# Mutating a minibinder against a TfoX N-terminal domain-containing protein

The target is a TfoX N-terminal domain-containing protein from Gammaproteobacteria.

Target sequence: MSQQLEGNLFSSVCNLTDAFSGIERRKFLGQPSLAANGNLFVLVTREGRIALHLKELDIDDRLNVPKASCLWKAGGHLMINWILVPEEFHTQEENLTDWLKLGYDYACARSLAGGGNSAAAT

Starting binder sequence: SEEALEEALEEIKNKIDSNPEFKKFLEEKGYNLMYFLRDLMVKALENGLSDEEISDFADDLEFIYQDYYEYFLEEKAKQQ

The two are predicted to dock like this:
Amino acid sequence: MSQQLEGNLFSSVCNLTDAFSGIERRKFLGQPSLAANGNLFVLVTREGRIALHLKELDIDDRLNVPKASCLWKAGGHLMINWILVPEEFHTQEENLTDWLKLGYDYACARSLAGGGNSAAAT
Amino acid sequence: SEEALEEALEEIKNKIDSNPEFKKFLEEKGYNLMYFLRDLMVKALENGLSDEEISDFADDLEFIYQDYYEYFLEEKAKQQ
């Protein structure tokens, strides 16, 4: 039952991002995810939440709204630059799309895909 | 293979050890990144991985390392 609900949630994420160019499906730590420009930006967690990879300022802005969102912890460990979308947005397509766009824009703006250190990262 | 994951972790460890500022940042924030990545690897190996899954997992560990490093760079930039 939970796998089917998680599949439905990921299908919704795919549908809402259908108009975004350059979307790639992949997995991250075994969880269904999307990337743009080779950079992961969204996944559905095993607990049935939507995790977004955002730049720090966008995360800070969203954590300032009390109890609306929270940092993502994978297996009890903090995932830097990942935030959980409030569950109420799972059924609020306009709000969810706005959040997905932030993650997508960040992924498109980042340099080179694949997570390797570039010369600029030192 | 398990050896490929250990090599990926060793490469990450070397990058951390060769950057004293980043290593100090991790310590000051209370982040034990190598423990985190090794915990993920151990749990994944307990579930069994194909060769393709091992390659994907090594990339996932690298991605996590880069998120921590980029966070360090962002925090450092705020202090300038």
């Amino acid at each position: 039952m939970s796998q089917q609900l998680e599949g439905n949630l990921f299908s919704s994420v795919c549908n809402l991002t259908d108009a975004f160019s350059g979307i790639e499906r992949r997995k991250f730590l075994g969880q269904p995810s999307l990337a743009a420009n080779g950079n992961l930006f969204v996944l559905v967690t095993r607990e049935g939440r939507i995790a977004l990879h955002l730049k720090e300022l966008d995360i800070d802005d969203r954590l300032n709204v009390p109890k609306a969102s929270c940092l993502w912890k994978a297996g009890g460990h903090l995932m830097i630059n990942w935030i959980l979308v409030p569950e109420e947005f799972h059924t609020q397509e306009e709000n969810l799309t706005d959040w997905l766009k932030l993650g997508y824009d960040y992924a498109c703006a980042r340099s080179l895909a694949g997570g390797g250190n570039s010369a600029a990262a030192t | 293979s398990e050896e490929a994951l250990e090599e990926a972790l060793e490469e990450i460890k070397n990058k951390i050890d060769s950057n004293p500022e980043f290593k100090k940042f991790l310590e000051e924030k209370g982040y034990n990144l190598m423990y985190f990545l090794r915990d993920l690897m151990v749990k994944a190996l307990e579930n069994g991985l194909s060769d393709e899954e091992i390659s994907d997992f090594a990339d996932d560990l690298e991605f996590i390392y880069q998120d921590y490093y980029e966070y360090f760079l962002e925090e450092k930039a705020k202090q300038q």

All structures and binding outcomes here are computed predictions, with no affinity measurements behind them.

## Design 1

If the starting binder receives E62R and Y68Q, would you expect stronger or weaker binding?

Weaker, by prediction, so the start remains the best design so far. Both mutations sit in binder helix 4. Q68 still rests against target I80 but loses the tyrosine's hydrogen bond to the target L78 backbone, a plausible cost. R62 gives up a faint contact with target N117, and binder D60 stops packing against target L29.

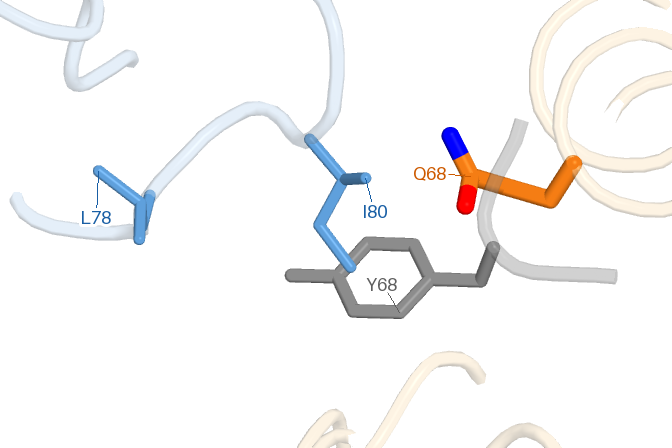
Y68Q near target L78 and I80, with the old side chain gray, the new one orange and target residues blue. Dashes in these pictures mark polar contacts in a single prediction; the discussion ignores those that don't recur across predictions.

## Design 2

Do Y31F, Q66F and E70Q improve recognition of the target?

No, predicted recognition is about the same, and they are not kept. In a binder loop, F31 retains target I80 but loses L78. On helix 4, F66 gains packing against target A113 and G114, while Q70 forfeits the salt bridge to target R110. Gains and losses may cancel.

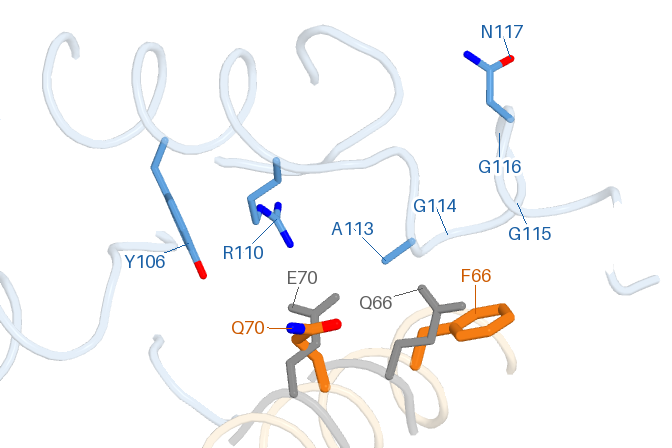
Q66F and E70Q near target R110, A113 and G114.

## Design 3

Can you say whether K15Y and I64P hurt or help binding?

They hurt predicted binding badly, leaving no reliable bound arrangement. K15, in binder helix 1, has no stable target contact to lose, whereas I64 lies against target F28 and M79. Proline probably both removes that hydrophobic packing and distorts helix 4.

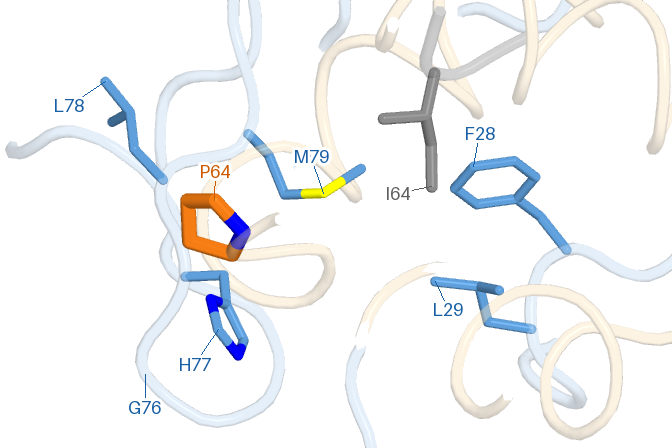
I64P laid onto the earlier design's pose, near target F28 and M79.

## Design 4

What do Q66H, Y69Q and L73A do to binding?

They leave modelled binding essentially unchanged and are not kept. H66 trades a glancing contact with target N117 for a hydrogen bond to target R110, without evident benefit. Binder positions 69 and 73, also on helix 4, make no lasting contact before or after.

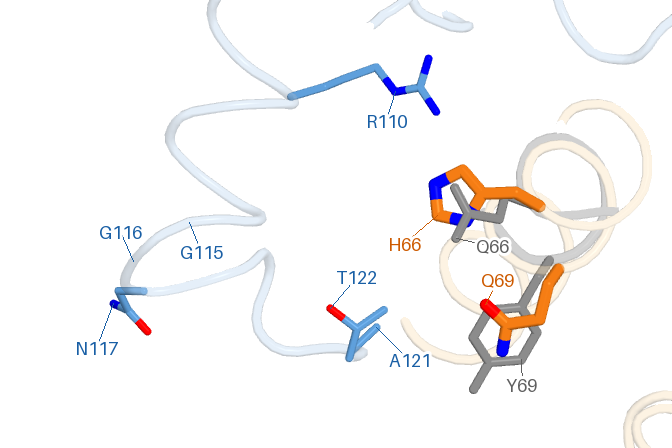
Q66H and Y69Q near target R110, N117 and T122.

## Design 5

How do D39E and L73G change affinity?

They lower predicted affinity sharply, and the binder can no longer be placed with confidence. D39, on binder helix 3, originally hydrogen-bonds to target H77, and the longer glutamate may fit poorly. L73 has no stable target contact, but glycine could destabilize helix 4.

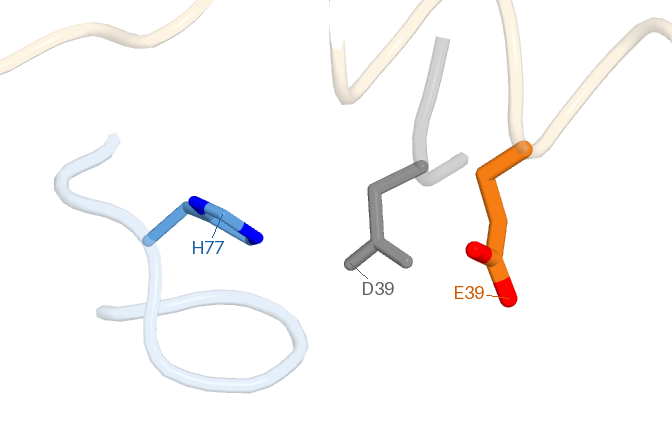
D39E laid onto the earlier design's pose, beside target H77.

## Design 6

Is it true that D39S, D60I and D67F would impair recognition?

True, predicted recognition is far poorer, with no dependable pose. The three binder aspartates hydrogen-bond to target H77, the L29 backbone and H53, respectively. Replacing them together probably strips away polar anchors, though no single mutation can be blamed.

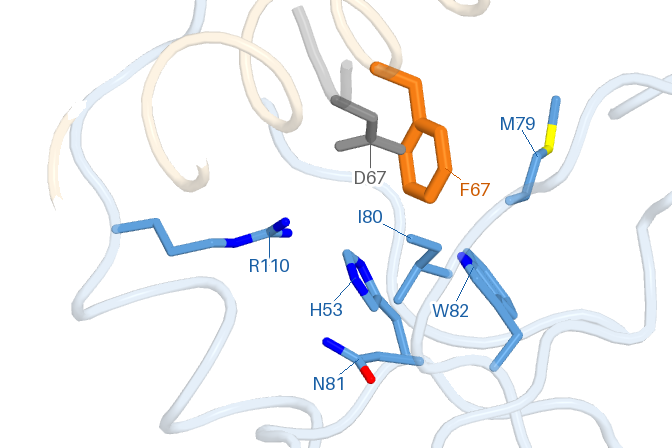
D67F near target H53, M79, I80 and W82.

## Design 7

With I64M and Q66E, would you call the binder stronger or weaker?

Weaker, in the prediction. M64 meets target F28 and M79 as isoleucine does, and position 66 shifts its faint contact from target N117 to R110. Binder F63, however, loses target W82. The flexible methionine may seat the helix less well than branched isoleucine.

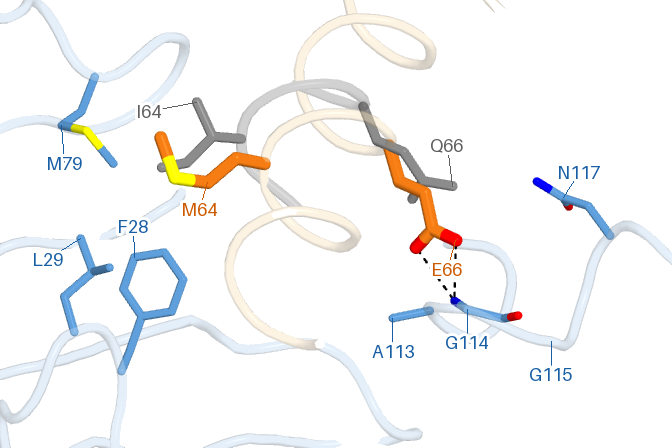
I64M and Q66E near target F28, M79 and N117.

## Design 8

Do D60W, Y69D and E74N confer better recognition?

No, computed recognition worsens greatly, and the pose becomes uncertain. Tryptophan may be too bulky where binder D60 fits against target F28 and L29. Y69 has no steady partner to lose, and removing E74's negative charge near target E56 does not rescue the design.

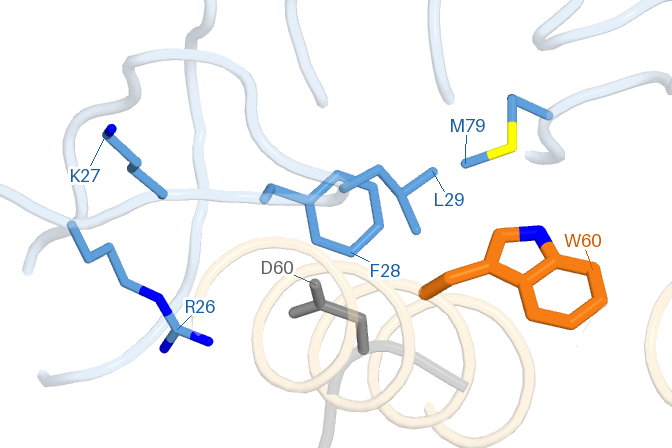
D60W laid onto the earlier design's pose, near target F28 and L29.

## Design 9

Would you say D60N and L73Y hurt or help binding?

Neither, as predicted binding is comparable, and the start remains the best design so far. N60 loses packing against target L29 but keeps both the hydrogen bond to its backbone and the contact with target F28. Binder position 73 stays unengaged. This suggests that size and hydrogen bonding matter more than negative charge at position 60.

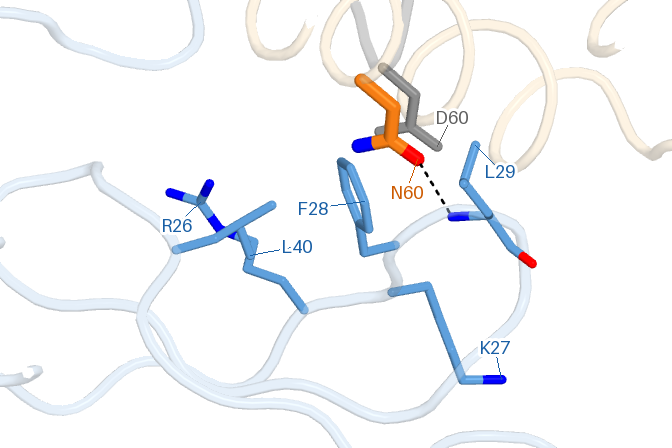
D60N near target F28 and L29.

## Design 10

What effect do D60W, Q66Y and Y68W have on binding?

They severely impair predicted binding, and no trustworthy pose emerges. Binder D60 and Y68 originally hydrogen-bond to the target backbone at L29 and L78, while Q66 only grazes target N117. Larger rings may break those bonds and crowd the interface.

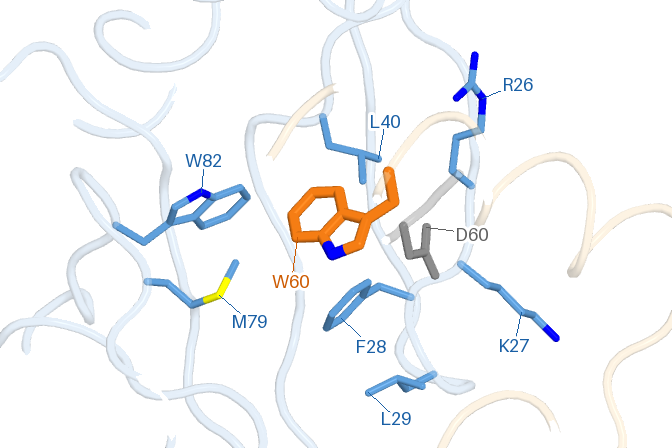
D60W near target R26, F28 and L29.

## Design 11

How is affinity affected by E62L, I64L and E75L?

It is predicted to fall. L64 retains target F28 and M79, L62 loses a marginal contact with target N117, and L75 removes a like charge near target E56. These contacts do not explain the decline, although isoleucine's particular shape may matter.

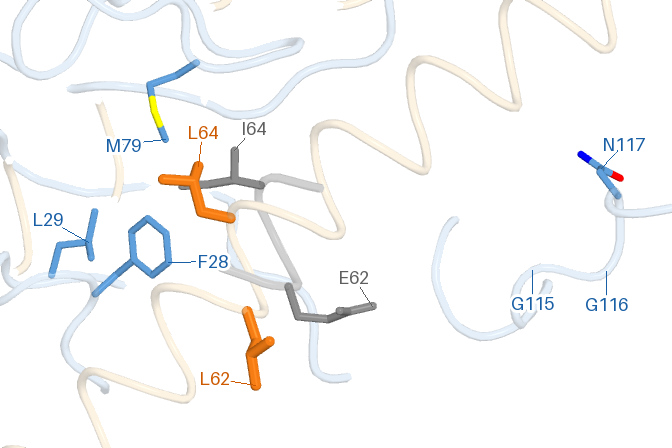
I64L and E62L near target F28, M79 and N117.

## Design 12

N19D and E62K would impair recognition: true or false?

False, as predicted recognition holds steady, though neither mutation is kept. Binder loop position 19 has no stable contact either way. K62 loses the light touch on target N117, and binder D60 stops packing against target L29. Design 1 shares both losses, which points to Y68Q as its likelier problem.

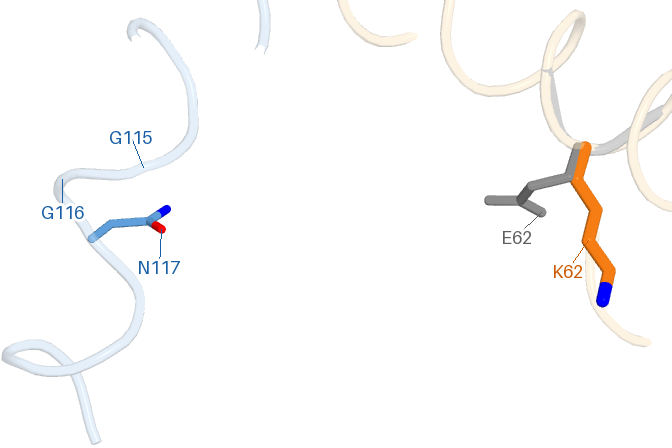
E62K near target G115, G116 and N117.

## Design 13

If F36W, D60T and Q66E are made, is the binder stronger or weaker?

It is predicted to be weaker, and its placement is unreliable. Tryptophan may overfill the space where F36, on helix 3, meets target H77 and M79. Threonine may miss D60's hydrogen bond to the target L29 backbone. Binder Q66 has little contact to lose.

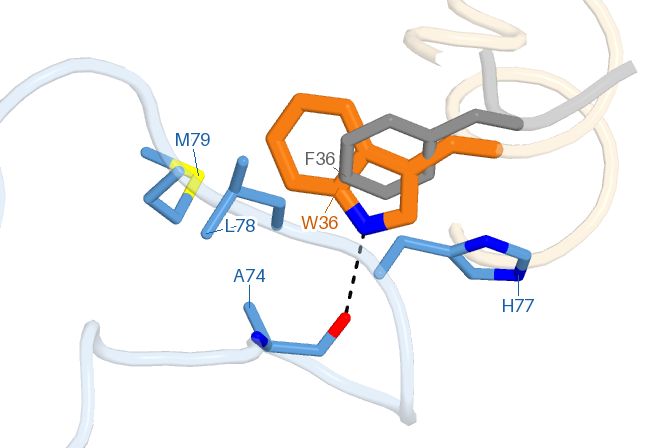
F36W near target A74, H77 and M79.

## Design 14

Is the target better recognized with D67Y, Y69K and Y71K?

Yes, predicted recognition improves, and this replaces the start as the best design so far. Y67 exchanges aspartate's hydrogen bond to target H53 and contact with I80 for packing against target H53, M79 and W82, a patch that plausibly suits a ring. K71 keeps target I80 and adds a salt bridge to E56, while the previously unengaged position 69 hydrogen-bonds to the target T122 backbone. The pose shifts, and binder F63 loses target W82. The gain cannot be assigned to any one mutation.

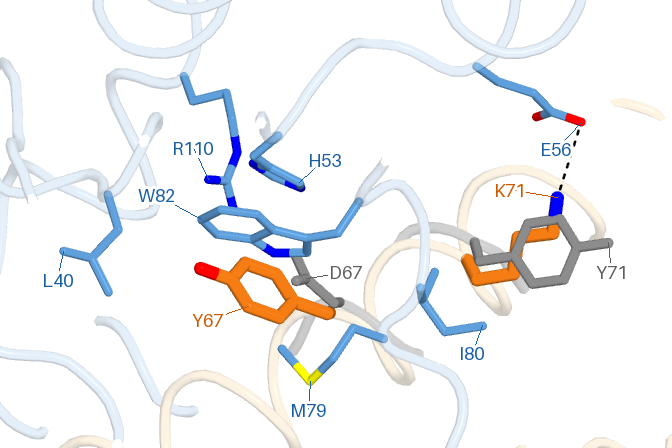
D67Y and Y71K near target H53, E56, M79, I80 and W82.

## Design 15

Do A4V and F63T hurt or help binding?

They help predicted binding greatly, and both join the best design so far. Position 4, in binder helix 1, remains without steady contact. F63 lies against target R26, F28 and L40, whereas T63 keeps only F28. Binder F36 gains target A74, and binder D60 loses a salt bridge to target R26. The contacts alone do not explain so large a gain, though a smaller side chain might let the helices settle better.

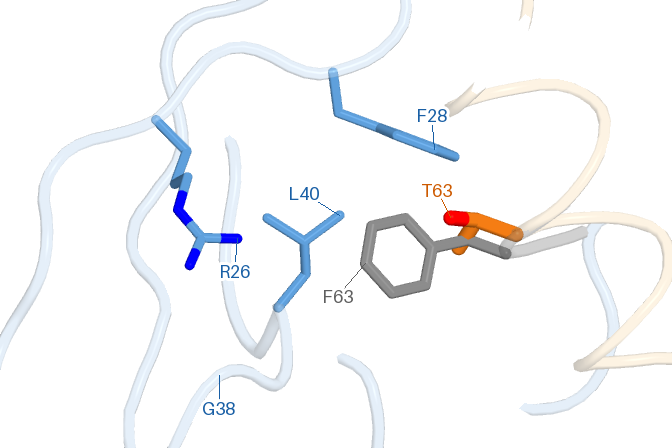
F63T near target R26, F28 and L40.

## Design 16

What happens to binding with A8V, Y35E and K78R?

Modelled binding is enhanced, and all three are carried forward. Position 8, in binder helix 1, stays unengaged. E35, on helix 3, preserves packing against target H77, and R78, on helix 4, preserves the salt bridge to target E56. Binder D39 loses its packing against H77, while binder E75 no longer sits near target E56. Reduced repulsion may contribute, but the cause is unclear.

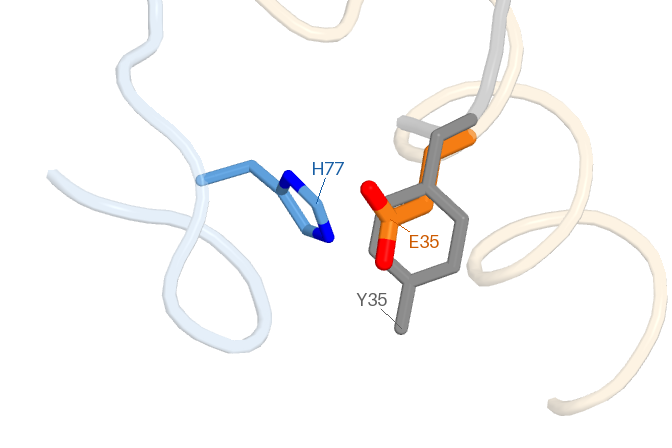
Y35E beside target H77.

## Design 17

How do D60K and E62A alter affinity?

They lower computed affinity steeply, leave the pose unresolved and are discarded. Binder E62 has no stable contact at this stage, so suspicion falls on D60K. A long, positive lysine probably cannot reproduce aspartate's fit against target F28 and its hydrogen bond to the L29 backbone.

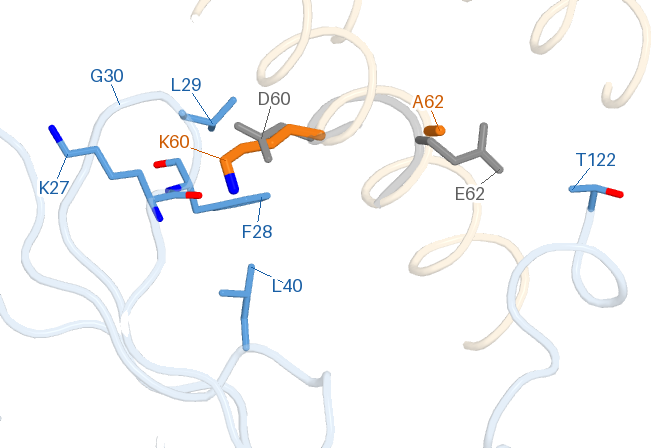
D60K and E62A laid onto the earlier design's pose, near target K27, F28 and L29.

## Design 18

Is it true that recognition would suffer with I64Q, K71M and R78K?

True, predicted recognition suffers heavily, with no reliable pose, so none is kept. Glutamine puts a polar group where I64 meets hydrophobic target F28, L29 and M79, and methionine cannot form K71's salt bridge to target E56. Either could be costly. R78K merely restores a lysine that pairs with E56 in earlier designs.

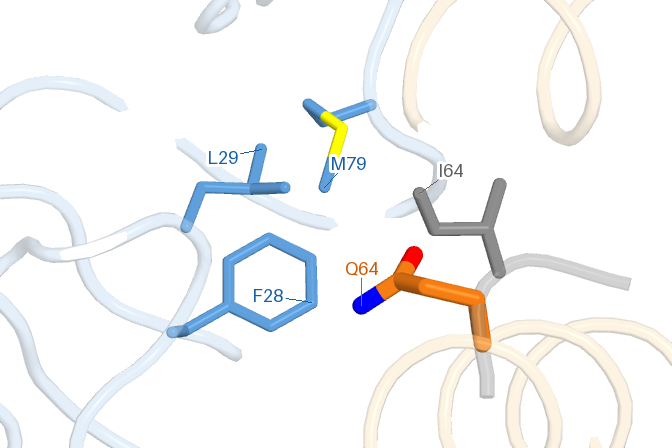
I64Q near target F28, L29 and M79.

## Design 19

Would D60E and Q66K give a stronger or weaker binder?

A weaker one is predicted, so both are dropped. E60 keeps target F28 and L29, including the backbone hydrogen bond, and the previously unengaged position 66 only brushes target A113 and N117. However, binder F57 and I64 both lose target L29. Glutamate's extra carbon may nudge helix 4 away from that loop.

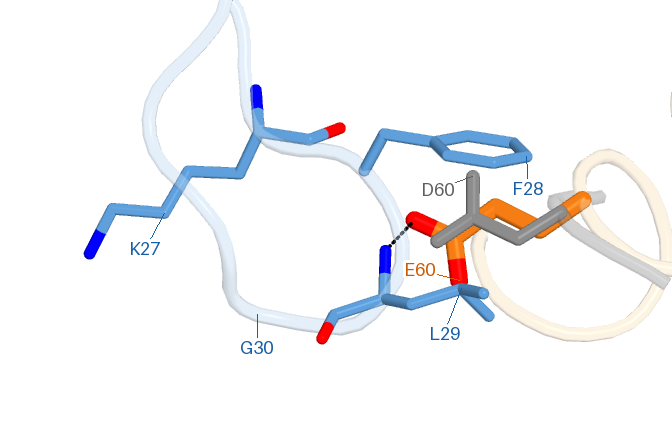
D60E near target F28 and L29.

## The best design and what the target favors

Design 16 is the best overall, with far better predicted binding than the start. It carries A4V, A8V, Y35E, F63T, D67Y, Y69K, Y71K and K78R.

Final binder sequence: SEEVLEEVLEEIKNKIDSNPEFKKFLEEKGYNLMEFLRDLMVKALENGLSDEEISDFADDLETIYQYYKEKFLEEKARQQ

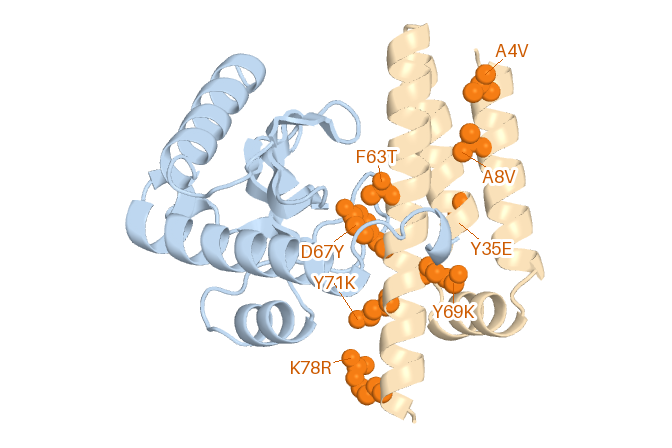
The final complex, with the target pale blue, the binder pale orange and side chains that differ from the start as orange spheres.

The predictions favor an interface carried mainly by binder helix 4. Around target F28, L29 and M79, they favor hydrophobic F57 and I64, with a short hydrogen-bonding residue at 60, either aspartate or asparagine. The best design has a small threonine at 63, a tyrosine at 67 against target H53, M79, I80 and W82, and Y68 bonded to the target L78 backbone. Positive side chains at 71 and 78 complement target E56, while binder E70 pairs with target R110, a bridge that may be replaceable.

Binder helix 3 adds support, with E35, F36 and D39 around target H77, and binder loop residue Y31 covers target L78 and I80.

The predictions disfavor designs that put longer, bulkier or beta-branched residues at binder position 60, replace I64 or Y68, or introduce proline or glycine into helix 4. Because every design combines mutations, these preferences for individual positions remain inferences.